Side-chain replacements in a nanobody directed at a Microvirga DUF6894 protein

The target was a DUF6894 domain-containing protein from Microvirga: MPLYFLHIRNGDKLEIDPDGMELPDQDAALIEALKVARELLDEVADLGRDAVIEIADGTGETVLTVPFSDAVRPH

The starting nanobody, numbered sequentially rather than by an antibody scheme, was: QLQLVESGGGLVQAGGSMRLSCAASRNDGLVVAGWHRQAPGKQRELVAKIIVGIPSYADSVKGRFTISRDNTKNTVYLQMNSLKVEDTAVYYCAAFSLRDLKKYWGQGTQVTVSS

Here is the predicted structure of the unmutated complex.
């Protein structure tokens, strides 16, 4: 299965995912990124609203960007 | 399972300094990490956290405490300066695992500040 890296950007800071995850395709990587974003919002109230997950493939290319706003829980 | 081990606590005189360490068993738990403390008879309170390399602090410790991370050692530090007797507590490391999607806690380390 291909490797995807779920890097987290908050403002001008980028936290690199050092190992990545084996996921079957970009749709699976998006689903995983949304899970990560939802759980992070639960853990930290002051995570910036502009924060995103940058999904990179094995070549290092960013293939998707997932704003944490897309993972906001309904009421 | 992610394991967090605190070290560095002990007895220190007021005005002194101390550095706490929290070592993680895997490199997937420290992107979001923090320190909490619990004094006798009080609720556990957040002291400092680091999220994607960006620190934040409780008002009671701003300017005195510094949180940092060493990615090469999977370790989060809390540097505590200008310690006061009211900083006496058990200090707990916490980290969120991106792989497990859950929060883990260490066992705690006692910090005692004497006057």

All structures and binding outcomes described here were predicted by computation, and none was measured.

(1) R99Y placed an aromatic ring in the binder's CDR3, where Arg99 had grazed target Asp19. The mutant was predicted to bind less avidly than the parent, meaning the best design so far, here the starting one. No reliable binding mode emerged. Loss of a positive charge near the aspartate was a plausible cause, and Arg99 was kept.

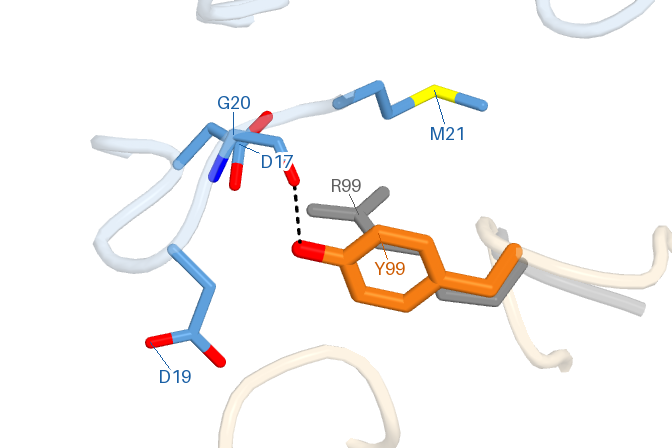
R99Y is shown with the old side chain in gray, the new one in orange, and target Asp17, Asp19, Gly20 and Met21 in blue. Here and below, any dashes link polar atoms that lie close in one sampled model; some don't hold up in repeat predictions, and the text doesn't count them.

(2) R99L exchanged the same arginine, beside target Asp19, for an aliphatic residue. This binder was a weaker predicted hit than the parent and could not be placed with confidence. Leucine, like tyrosine, presumably offered the acidic loop no complementary charge.

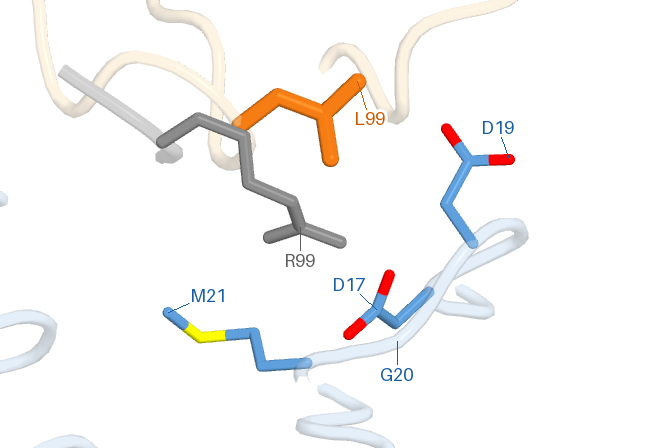
R99L is shown near target Asp17, Asp19, Gly20 and Met21.

(3) G53F added a ring to CDR2, where Gly53 had lightly touched target Lys13 and Glu15. With it introduced, the predicted affinity fell below the parent's. The modelled complex was uncertain, but the loop may have lacked room for the ring or needed glycine's backbone freedom.

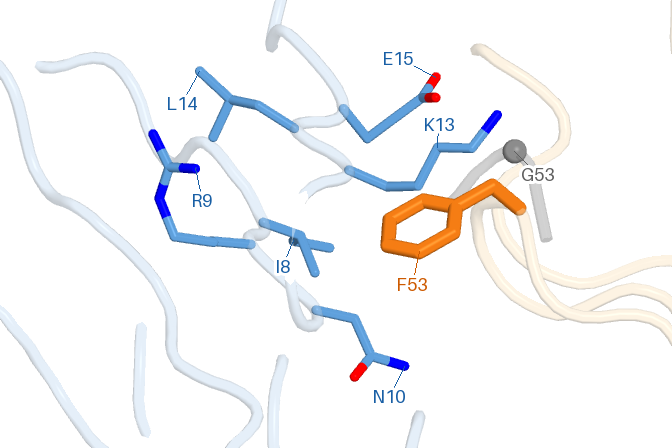
G53F is shown near target Ile8, Asn10, Lys13 and Glu15.

(4) V32L and L98I were made together. Val32 in CDR1 had rested on target Leu40, and Leu98 in CDR3 on target Ile8 and Leu40. The pair was a probable improvement and became the parent. Leu32 reached target Glu43 as well as Leu40, while Ile98 settled on target Val36. Both may have fitted the target helix better, although neither could be credited alone.

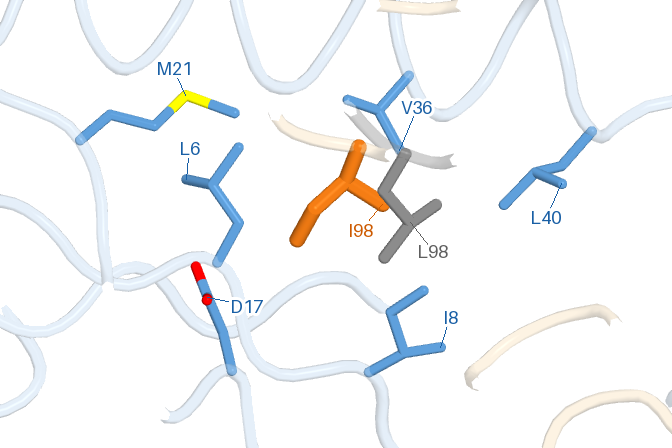
L98I is shown among target Leu6, Ile8, Asp17, Met21, Val36 and Leu40.

(5) G53W put the largest side chain at the binder glycine that had bordered target Lys13 and Glu15. The mutant was expected to bind far less avidly than the parent. As with phenylalanine, no dependable complex was obtained, again suggesting that this CDR2 position accommodated bulk poorly.

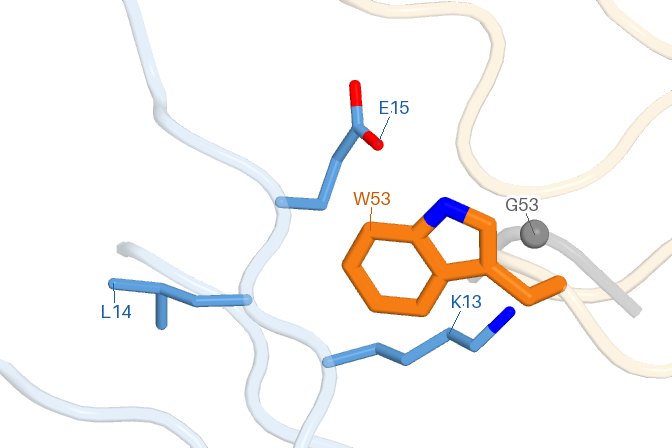
G53W is shown near target Lys13, Leu14 and Glu15.

(6) R99T shortened binder Arg99, which now skimmed target Asp19, Gly20 and Met21. The resulting binder was a much weaker predicted hit than the parent, with no well-defined placement. A small polar residue had thus joined the aromatic and aliphatic ones as a poor substitute, pointing to a need for arginine's charge, its reach, or both.

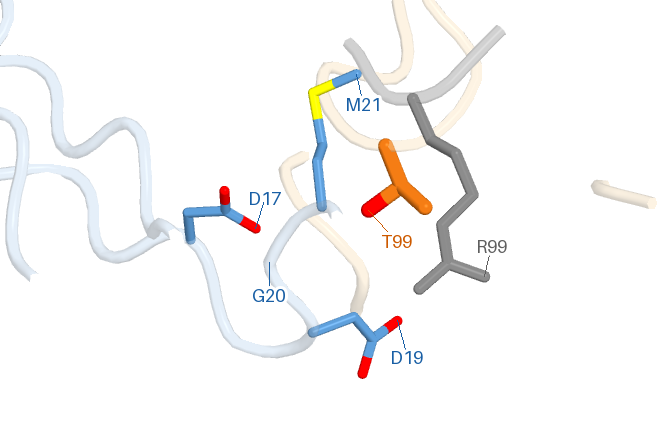
R99T is shown near target Asp17, Asp19, Gly20 and Met21.

(7) N27V and V31K jointly altered CDR1, where Asn27 had lain against target Pro18, and Val31 against target Ile8 and Glu15. With both introduced, the computed affinity fell sharply from the parent's. New contacts could not be assigned reliably. A charge beside the target's nonpolar Ile8 may have been costly, but the loss of asparagine could equally have been responsible.

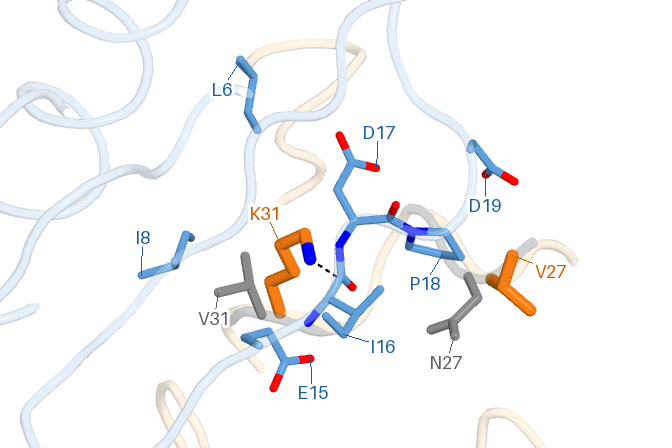
V31K and N27V are shown near target Ile8, Glu15 and Pro18.

(8) L30N replaced a CDR1 leucine that had no consistent contact with the target. It was a probable improvement on the parent and was carried forward. Asn30 brushed target Glu15, and binder Ile54 gained packing against target Lys13. An amide may have suited this polar edge better, although so light a contact hardly explained the gain.

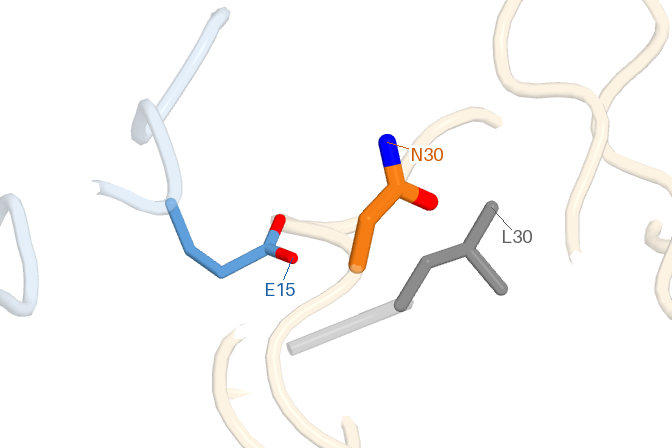
L30N is shown beside target Glu15.

(9) I98V removed one carbon from CDR3 Ile98, which had contacted target Asp17 and Val36. The mutant was predicted to bind less avidly than the parent. Valine kept the Val36 contact but lost Asp17, so the longer side chain was probably needed to span the target's helix and loop.

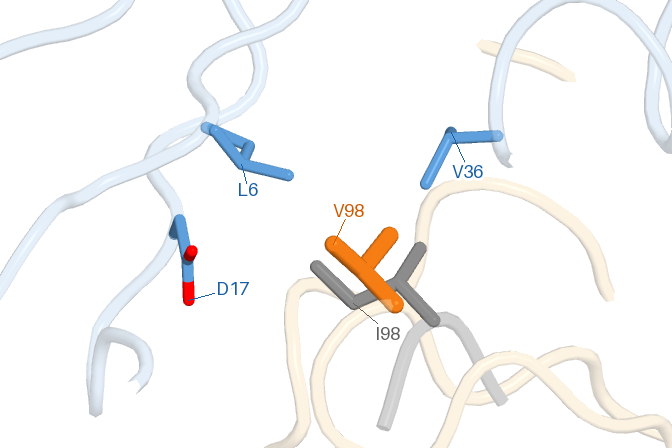
I98V is shown near target Leu6, Asp17 and Val36.

(10) I54V similarly trimmed CDR2 Ile54, which had leaned on target Lys13 and Leu47. This binder was a comparable predicted hit to the parent, which was retained. Val54 only grazed target Asn10 and Asp46. The backbone of binder Gly53 gained a hydrogen bond to target Lys13, while binder Lys103 lost its salt bridge to target Glu43, so gains and losses may have cancelled.

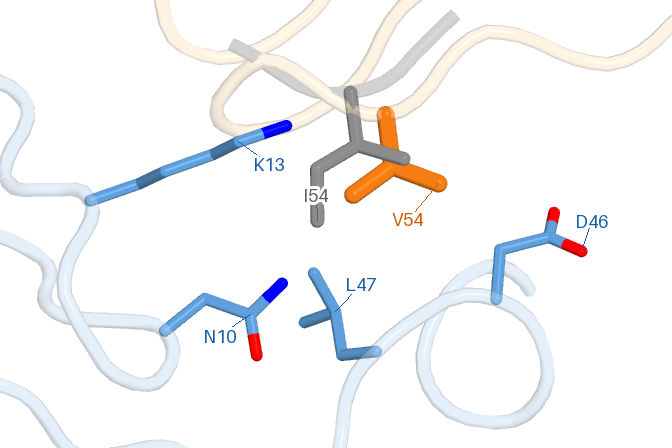
I54V is shown near target Asn10, Lys13, Asp46 and Leu47.

(11) I51F enlarged CDR2 Ile51, which had sat against target Val44 and Leu47. With it introduced, the predicted affinity rose greatly, and the variant became the parent. Phe51 kept those partners and added target Leu40, Gly48, Ala51 and Phe68, apparently filling a hydrophobic recess that isoleucine had left partly empty. Binder Leu32 also reached target Val44, binder Val52 reached target Leu14, and framework Asn71 hydrogen-bonded to target Glu15. These gains seemed to outweigh the loss of a salt bridge (binder Lys49 to target Glu43), a packing contact (binder Val52 to target Leu47) and a backbone hydrogen bond (binder Gly53 to target Glu15).

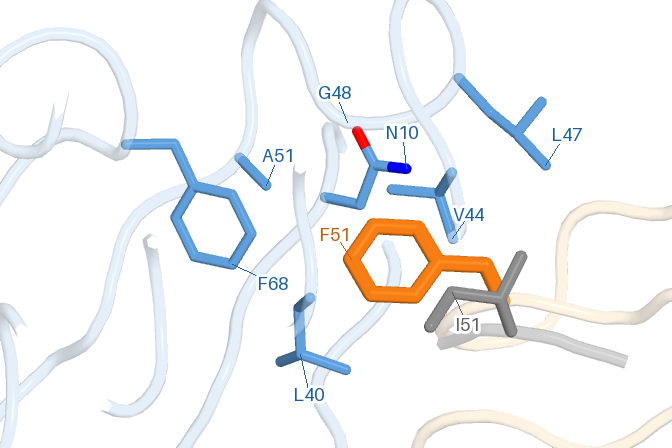
I51F is shown among target Leu40, Val44, Leu47, Gly48, Ala51 and Phe68.

(12) V52Q and G53E made CDR2 more polar. Val52 had covered target Ile8, Asn10, Lys13, Leu14 and Glu15, while Gly53 had just reached target Lys13. The pair was a probable severe impairment relative to the parent. Gln52 hydrogen-bonded to the backbone of target Ile8, and Glu53 and framework Arg69 formed salt bridges with target Lys13 and Glu15, respectively. However, the valine's packing was gone, and binder Phe51 lost target Leu40. The polar bonds apparently did not repay the lost packing, though neither replacement was tested alone.

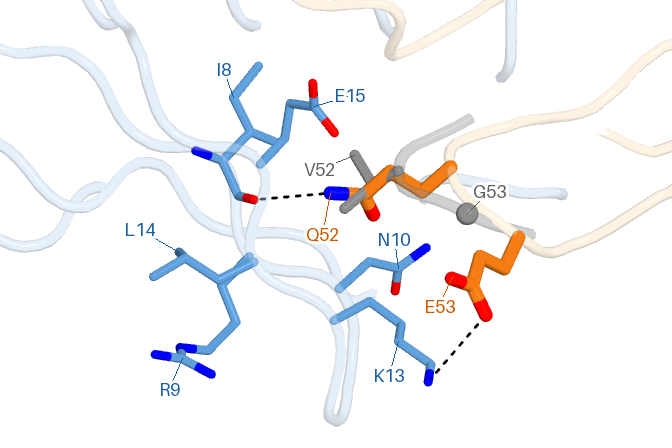
V52Q and G53E are shown near target Ile8, Asn10, Lys13, Leu14 and Glu15.

(13) L32I moved the branch point of CDR1 Leu32, which had lain across target Leu40, Glu43 and Val44. The mutant was expected to bind far less avidly than the parent. Binder Ile32 and Phe51 both lost target Leu40, and the ring picked up target Ile8. Branching nearer the backbone probably disturbed their shared fit around Leu40, making shape important even between isomers.

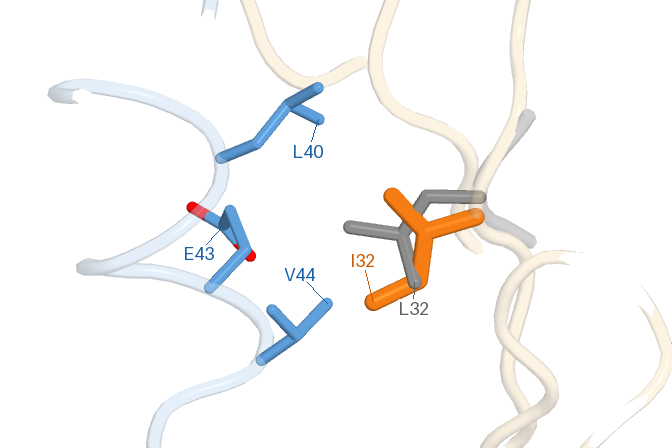
L32I is shown against target Leu40, Glu43 and Val44.

(14) K102E reversed the charge of CDR3 Lys102, which had made no lasting contact with the target. This binder was modelled as a comparable hit to the parent and was not adopted. Glu102 likewise found no steady partner, which probably explained why its charge mattered little.

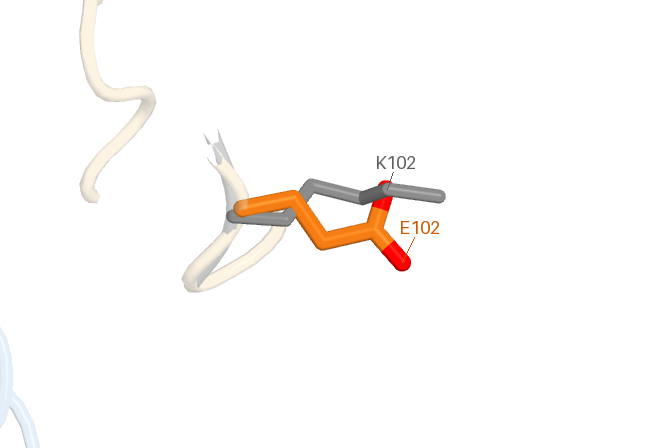
K102E is shown with no target residue close enough to draw.

(15) P55I replaced the CDR2 proline that had marginally contacted target Leu47. With it introduced, the computed affinity fell below the parent's. Ile55 made no persistent contact with the target. Since so little contact was lost, the cost may have come from removing proline's restraint on the loop.

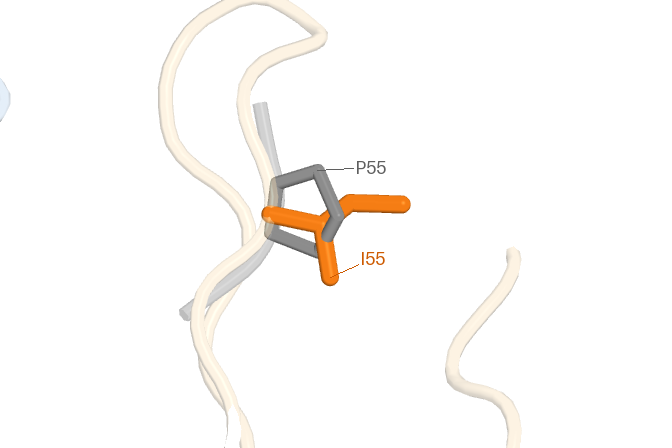
P55I is shown with no target residue in drawing range.

(16) P55T put a small polar residue in place of the same proline near target Leu47. It was a probable impairment, and the parent was kept. Thr55 still brushed Leu47, so contacts did not account for the result. A role for proline in shaping CDR2 would fit both replacements.

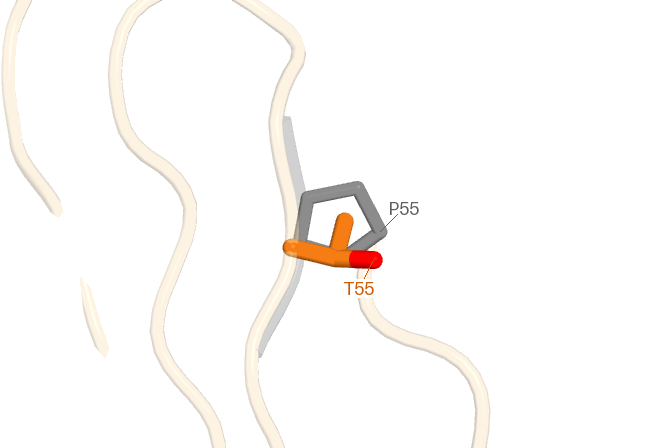
P55T is shown without target residues, none being near enough to draw.

The best design overall carried L30N, V32L, I51F and L98I. It had a confidently modelled interface and was predicted to bind far better than the starting nanobody.

Its sequence was: QLQLVESGGGLVQAGGSMRLSCAASRNDGNVLAGWHRQAPGKQRELVAKIFVGIPSYADSVKGRFTISRDNTKNTVYLQMNSLKVEDTAVYYCAAFSIRDLKKYWGQGTQVTVSS

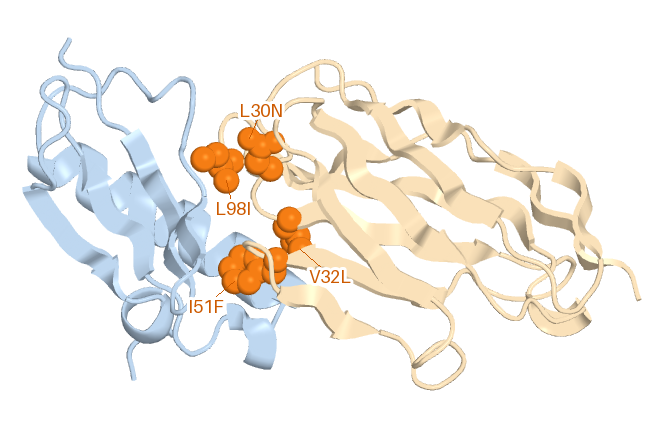
The final complex is shown with the target in pale blue, the binder in pale orange, and side chains differing from the start as orange spheres.

Taken together, the predictions favored closely fitted nonpolar side chains at the center of the interface. On the binder, these were an aromatic Phe51 against target Leu40, Val44, Leu47 and Phe68; leucine rather than isoleucine at position 32, against the target helix; and isoleucine rather than valine at position 98, between target Asp17 and Val36. Binder Val31 and Val52 covered the target around Ile8, while binder Phe96 and Leu101, which were never varied, lined the helix.

At the margins, the predictions favored binder Asn30 beside target Glu15, and binder Arg99, which formed a salt bridge with target Asp19 in the final model. They also favored keeping Gly53 and Pro55 in CDR2, whereas I54V and K102E were tolerated. They argued against aromatic bulk at binder position 53, uncharged replacements for Arg99, and the paired replacements N27V with V31K and V52Q with G53E. Both variants that lost packing against target Leu40 were predicted to bind much more weakly, even the one that gained salt bridges.